# A nanobody against the helical face of a periplasmic heavy metal sensor

A single phenylalanine is the only aromatic residue in this site, where it sits among aliphatic, polar and charged neighbors on helices flanked by loops. The target is a periplasmic heavy metal sensor from Chitinophagaceae, and the binder is a nanobody. All structures and binding effects here are computed, not measured.

Target: MGFFQKLLGGNKGGGKMADLLQTLITDLNLDQNQVAKLKEAFQSFKQQRQSIKSTGGDRSQIQQARAQMTQQMMGFLNDQQKQIFAANAAKYDGILHQE

Starting nanobody: QVQLVESGGGLVQAEGSLRLSCLVSGDVSDLLLVGWYRQAPGKQREFVARIILDDMIDYADSVRGRFTISKDNSKKTLYLQMGSLQPEDTAVYYCRLILRDSYWGQGTQVTVSS

In silico complex, binder last:
């Protein structure tokens, strides 16, 4: 979300991860079983992130946890969804690095 | 076939409260990505609140602290509790479910008089 959307009262709040997850569900056209598996992958990531932060871990460990979530996701995507994900990887990474 | 039906809109005085409901019917087991949007006359439809994966809840800045989104998966119902209503909250309110497709309700009118 950019400055212009903040000015117009756009999609604010919930952080960059919420925006990423909603964008993935819509871009990949996930069905309800896949969305449930995405929830499981996200819960695992949250537990890892909390553990890393509580032990004083660094950002490279957080990045590894995100990569593990992505790998779990590849396990339930079909071939077309994997291709869409790969083609939009820069977009998805950009959401996580927005201010 | 998935359908969303809003209810609970109406006319209310400023500083009043309303509770909107959105009944989801059809082949849906859980309400994992759901939200409320609104559209005032002459404006674009705007985000109000959402629940993502039973975990994250987001609000637009204009409603934070006044509105509360919640859901009941067993009743397949999404709620919006609106408090401290102002005339600027006057709009048609829509519920939304994002799954394979994006499903919208027909909308419910909320009118806040001064």
């Amino acid at each position: 979300m950019g400055f212009f959307q903040k000015l117009l009262g756009g999609n604010k709040g919930g952080g960059k991860m919420a925006d990423l997850l909603q964008t993935l569900i819509t871009d990949l056209n996930l069905d309800q079983n896949q969305v449930a598996k995405l929830k499981e992958a996200f819960q695992s990531f949250k537990q890892q992130r909390q553990s890393i932060k509580s032990t004083g871990g660094d950002r490279s460990q957080i990045q590894q946890a995100r990569a593990q979530m992505t790998q779990q996701m590849m396990g339930f995507l079909n071939d077309q969804q994997k291709q869409i994900f790969a083609a939009n990887a820069a977009k998805y990474d950009g959401i996580l690095h927005q201010e | 076939q998935v359908q969303l039906v809003e209810s609970g809109g109406g006319l209310v005085q400023a500083e009043g409260s309303l509770r909107l409901s959105c009944l989801v019917s059809g082949d849906v087991s859980d309400l994992l990505l759901v939200g409320w949007y609104r559209q005032a006359p002459g404006k674009q439809r705007e985000f109000v609140a959402r629940i993502i994966l039973d975990d994250m809840i987001d609000y637009a800045d204009s409603v934070r602290g006044r509105f509360t989104i919640s859901k009941d998966n067993s009743k397949k119902t999404l709620y919006l509790q609106m408090g401290s209503l102002q005339p600027e909250d006057t709009a048609v309110y829509y519920c939304r479910l994002i799954l394979r497709d994006s499903y919208w309700g027909q909308g419910t009118q909320v009118t806040v008089s001064s």

That phenylalanine is the target's Phe42, and the binder's CDR2 lies against it. CDR1 and CDR3 meet at the target's Gln32. Numbering is sequential along each chain and follows no antibody scheme. Every mutation is in the binder, and each mutant is compared with the parent, the best design so far.

## CDR3 and the loop between the helices

With valine in place of Leu99 and glycine in place of Arg100, predicted affinity stands above that of the starting design. Val99 still rests on the target's Gln32. Gly100 gives up arginine's contact with target Asn29 and salt bridge to Asp31, but keeps the backbone hydrogen bond to Leu30. The salt bridge thus appears dispensable, though neither mutation can be credited alone. This mutant becomes the parent.

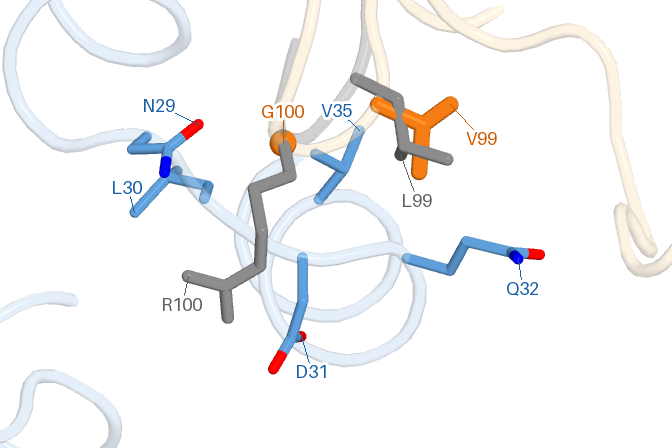
Valine in place of Leu99 and glycine in place of Arg100 near target Asn29 to Gln32, with old side chains gray, new ones orange and target residues blue. Here and below, any dashes link polar atoms that lie close in one sampled model; only those that persist from model to model count as bonds in the text.

## The flanks of the site: CDR1 and CDR2

According to the prediction, tryptophan in place of Met56 makes the binder worse at holding the target. The flexible CDR2 methionine fits among target Gly14, Met17, Ala18, Leu21 and Phe42. The rigid indole keeps only Met17 and Leu21 while reaching Lys46, and the binder's Asp55 loses its packing on Phe42 and Lys46. The ring is probably too bulky here.

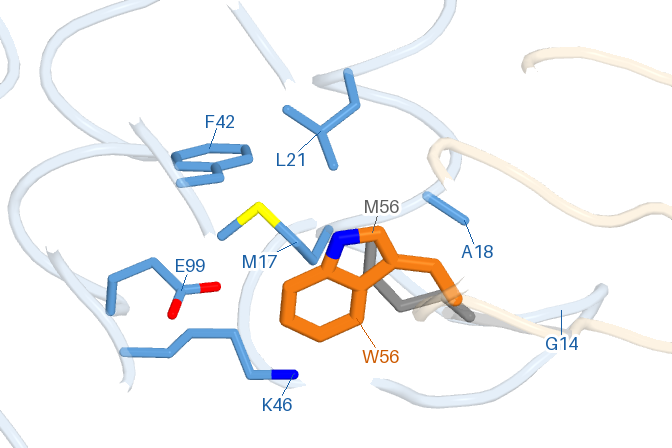
Tryptophan in place of Met56, with target Met17, Leu21, Phe42 and Lys46.

Consider leucine in place of Asp27 with histidine in place of Ser29, a pair that tends to worsen modelled binding. In the parent, both CDR1 residues make backbone hydrogen bonds with target Gln32, and the serine adds another through its side chain. All of these disappear, a likely cost: His29 merely leans on the glutamine, and Leu27 hardly reaches it.

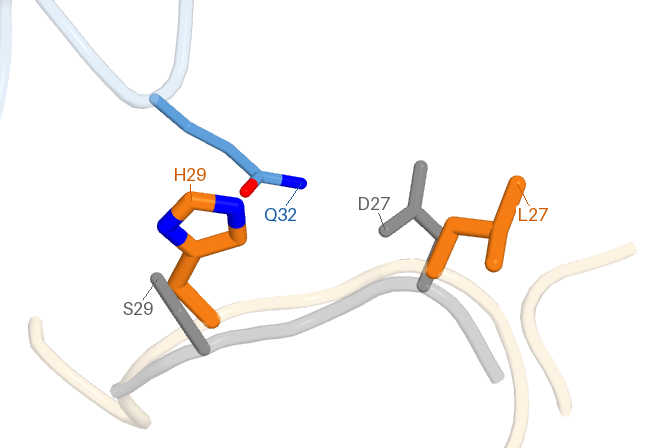
Leucine in place of Asp27 and histidine in place of Ser29, beside target Gln32.

The mutant with proline in place of Ser29 is predicted to bind less strongly than the parent. Proline touches target Gln32, but it has neither a hydroxyl nor a backbone NH, and the serine's hydrogen bonds are gone. Packing seems a poor substitute for them.

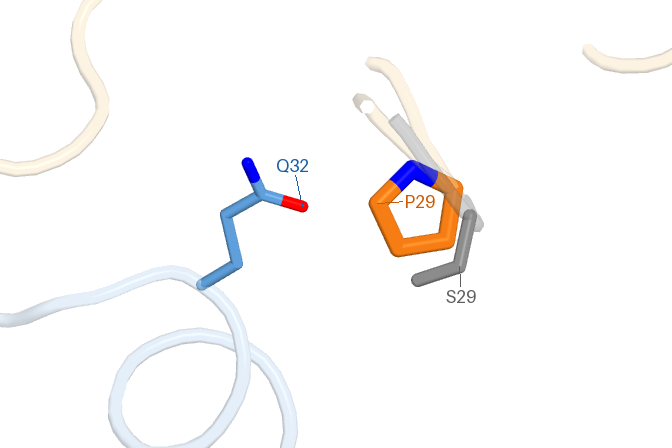
Proline in place of Ser29, beside target Gln32.

Leucine in place of both Asp58 and Gly100 seems to diminish predicted affinity sharply. In the parent, CDR2's Asp58 hydrogen-bonds to the backbone of target Gly14, and Gly100 to that of Leu30. The mutant has no reliable modelled pose, so the loss cannot be traced to either leucine.

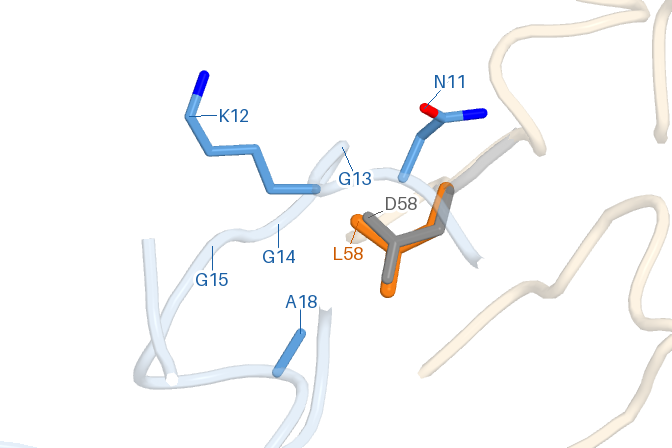
Leucine in place of Asp58, laid onto the parent's pose near target Gly13, Gly14 and Gly15.

In the modelled complex, serine in place of Asp58 is an affinity-reducing change. It removes a negative charge near target Asp19, which might be expected to help. However, it also loses the contact with Gly13 and the bond to Gly14, and only grazes Ala18. Holding the target's glycine-rich loop apparently outweighs the repulsion.

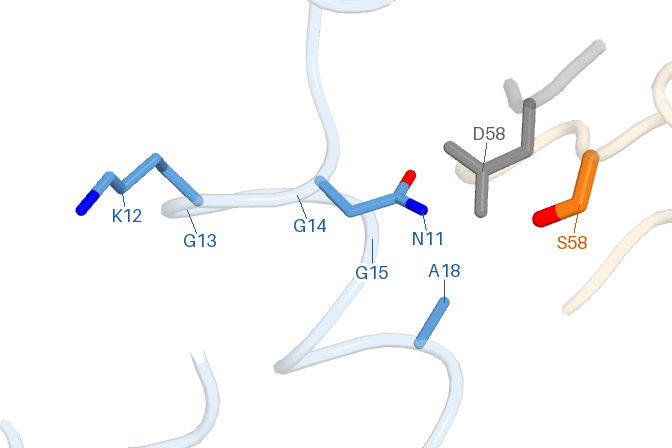
Serine in place of Asp58, with target Gly13, Gly14 and Ala18.

## The helical face and its edges

With phenylalanine in place of Leu32, computed affinity falls below the parent's. The CDR1 leucine lies on target Val35 and Ala36, and the ring keeps both while adding Lys39. The contacts do not explain the loss.

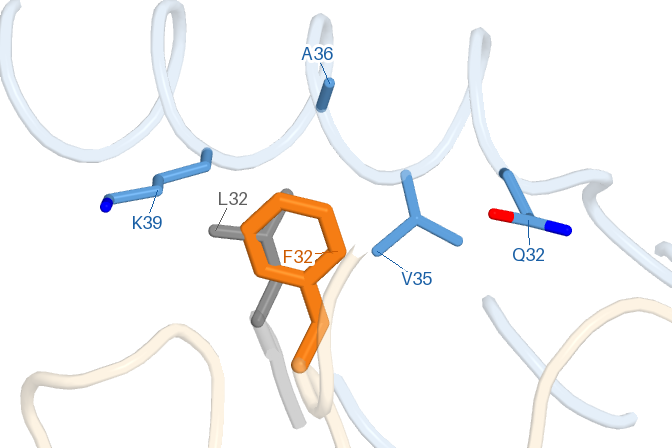
Phenylalanine in place of Leu32, with target Val35, Ala36 and Lys39.

Tyrosine in place of Val28, together with phenylalanine in place of Leu53, leaves the binder no better or worse at holding the target in the prediction. Position 28 in CDR1 only brushes target Gln32 either way. Phe53 in CDR2 adds target Leu21 to leucine's contacts with Leu38, Lys39 and Phe42, but the binder's Asp54 and Asp55 lose packing. Gain and loss may cancel, and the parent stays.

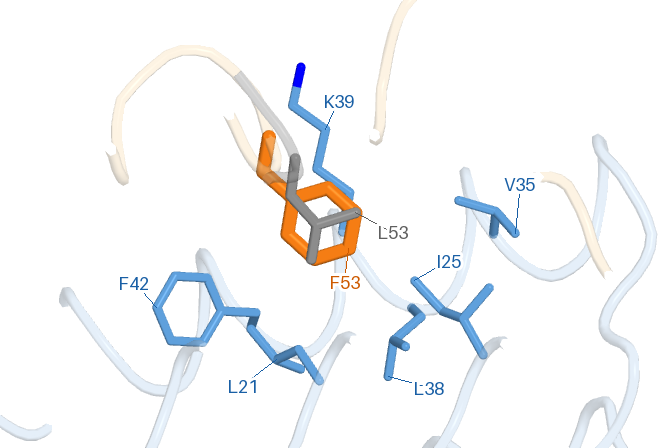
Phenylalanine in place of Leu53, with target Leu21, Leu38, Lys39 and Phe42.

Take tyrosine in place of both Arg50 and Ile52, which greatly worsens predicted binding. Both original CDR2 residues touch target Ala18, and the arginine also forms a salt bridge with Asp19 and a hydrogen bond with Gln22. No dependable pose emerges for the mutant. Lost charge pairing and crowding by the rings are both plausible causes.

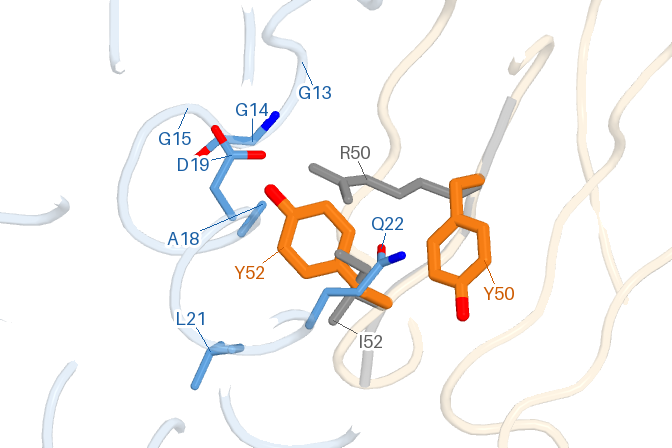
Tyrosine in place of Arg50 and Ile52, laid onto the parent's pose near target Ala18, Asp19 and Gln22.

The mutant with lysine in place of Ser29 and proline in place of Ile57 is expected to bind about as strongly as the parent, and is not kept. Lys29 retains the backbone hydrogen bond to target Gln32, which histidine and proline lacked, suggesting that this bond matters more than the hydroxyl. Pro57 drops a faint contact with target Gly13 and Gly14. Elsewhere in the binder, Met56 loses packing while Ile52 and Tyr37 gain contacts.

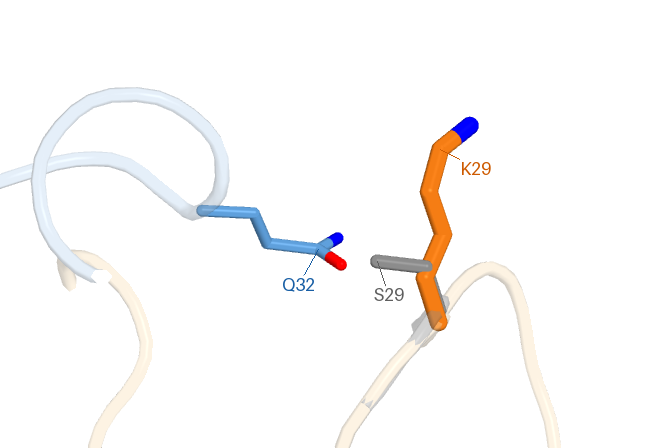
Lysine in place of Ser29, beside target Gln32.

Valine in place of Ile98, with asparagine in place of Val99, appears to lower computed affinity. These CDR3 positions still touch target Thr26 and Gln32 respectively, so the contacts offer no explanation. The reduced hydrophobic surface may contribute.

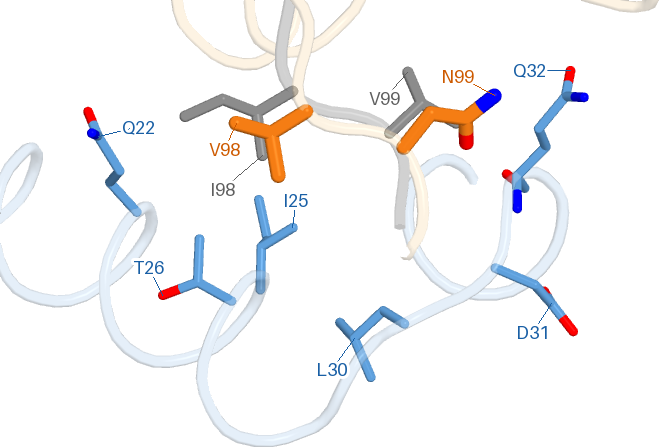
Valine in place of Ile98 and asparagine in place of Val99, with target Thr26 and Gln32.

Serine in place of Val28 is predicted to be an affinity-reducing change. The valine scarcely meets the target, yet without it the binder's Asp27 and Ser29 lose their hydrogen bonds to target Gln32. It probably helps hold CDR1 in shape.

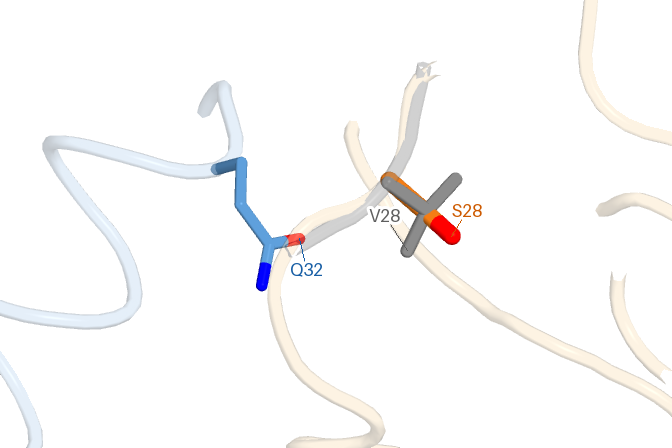
Serine in place of Val28, near target Gln32.

With histidine in place of Leu53, predicted affinity lies far below the parent's. Histidine leaves target Leu38 and Phe42 for Gln32 and Val35, and hydrogen-bonds to Lys39. The whole binder shifts, breaking CDR1's hydrogen bonds to Gln32. Since phenylalanine was tolerated in a double mutant, polarity is a likelier problem than size.

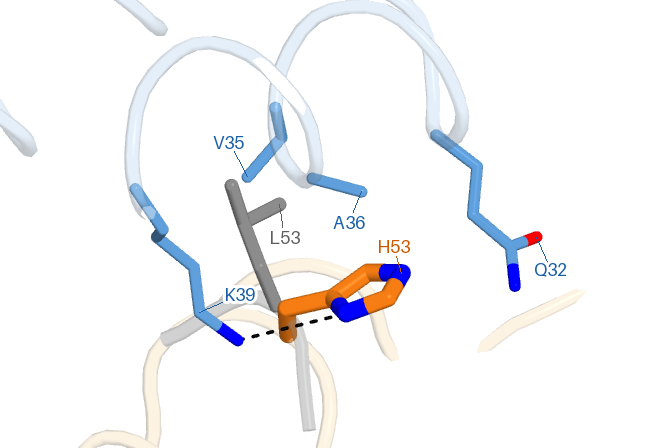
Histidine in place of Leu53, with the parent laid onto the new pose near target Gln32, Val35 and Lys39.

According to the prediction, phenylalanine in place of Leu33 makes the binder better at holding the target. The CDR1 leucine touches only target Gln22 and Ile25, whereas the ring also reaches Leu21, Val35 and Leu38. It seems to fill a hydrophobic groove between the helices, outweighing some packing lost by the binder's Leu32, Ile52 and Leu53. This mutant becomes the parent.

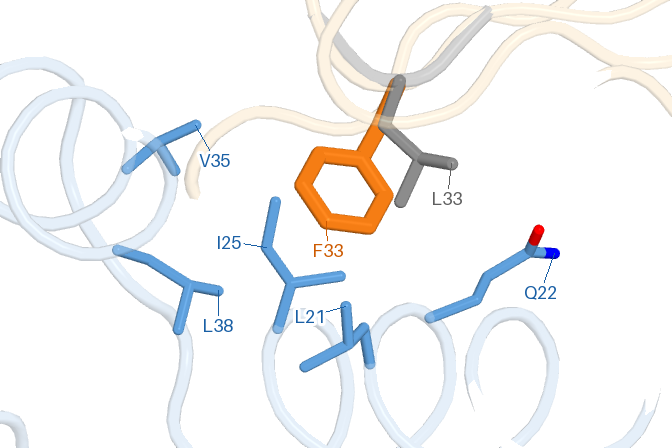
Phenylalanine in place of Leu33, with the parent laid onto the new pose near target Leu21, Ile25, Val35 and Leu38.

## The loops beside Asn29 and Gln32 of the target

Consider asparagine in place of Arg96 with glycine in place of Asp101, which tends to improve modelled binding. In CDR3, position 96 loses a marginal contact with target Gln22, while position 101 keeps its backbone hydrogen bond to Asn29. The binder's framework Tyr37 gains a hydrogen bond to Gln22, and its Arg50 now packs against Asp19. The benefit may be indirect, and both mutations pass into the new parent.

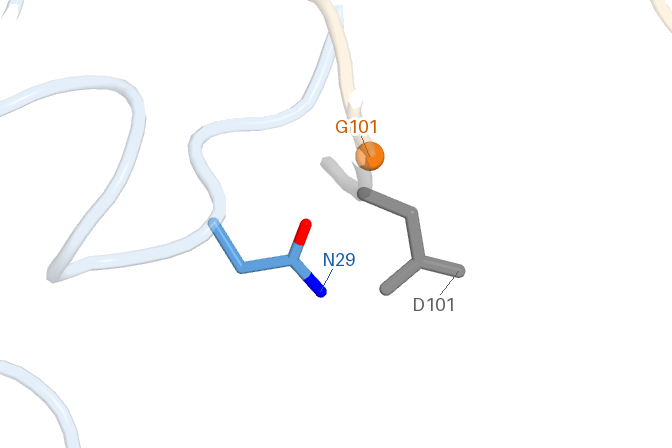
Glycine in place of Asp101, beside target Asn29.

The mutant with leucine in place of Val28 is predicted to bind far less strongly than the parent. Valine only skims target Gln32, and the mutant yields no trustworthy pose to examine. Loop shape may again be involved, but size alone is an unlikely cause, since tyrosine was tolerated in an earlier double mutant.

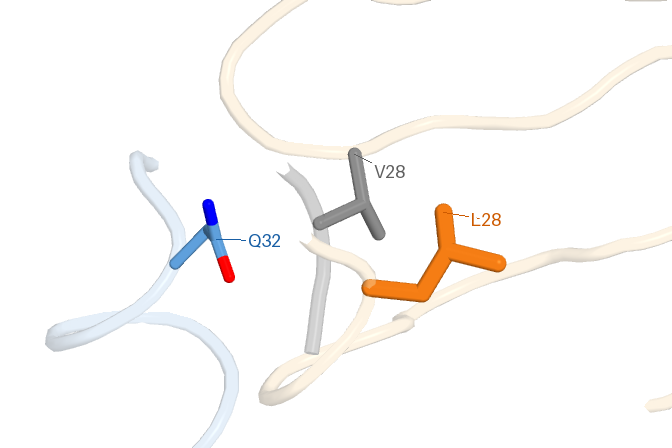
Leucine in place of Val28, laid onto the parent's pose near target Gln32.

## The interface as a whole

The best design carries Phe33, Asn96, Val99, Gly100 and Gly101. Its modelled interface is confident, and its predicted binding is far better than the starting nanobody's.

Final nanobody: QVQLVESGGGLVQAEGSLRLSCLVSGDVSDLLFVGWYRQAPGKQREFVARIILDDMIDYADSVRGRFTISKDNSKKTLYLQMGSLQPEDTAVYYCNLIVGGSYWGQGTQVTVSS

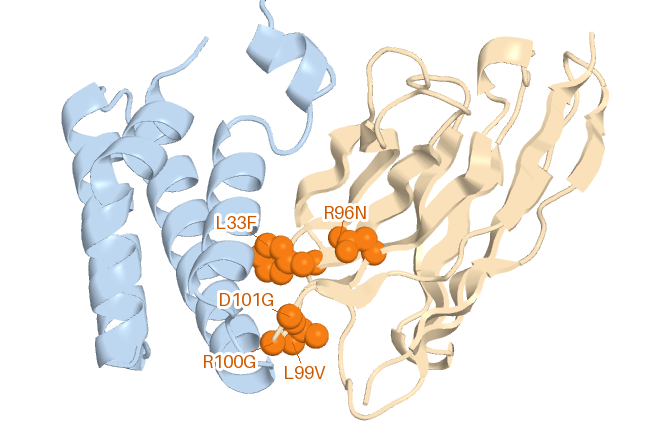
The final complex, with the target pale blue, the binder pale orange and side chains that differ from the start as orange spheres.

The predictions favor a hydrophobic center: phenylalanine at binder position 33 against target Leu21, Ile25, Val35 and Leu38, leucine at 32 on Val35, and leucine at 53 and methionine at 56 against Phe42. Around it, the binder's Arg50, Asp54 and Asp55 pair with target Asp19, Lys39 and Lys46, and its Asp58 holds Gly14.

They also favor preserving backbone hydrogen bonds, from binder positions 27 and 29 to target Gln32, and from 100 and 101 to Leu30 and Asn29. Glycine suffices at the latter two, while Val28, Ile98 and Val99 are best kept. They disfavor large rings at 32 and 56, paired tyrosines at 50 and 52, histidine at 53, proline at 29, serine at 58, and serine or leucine at 28.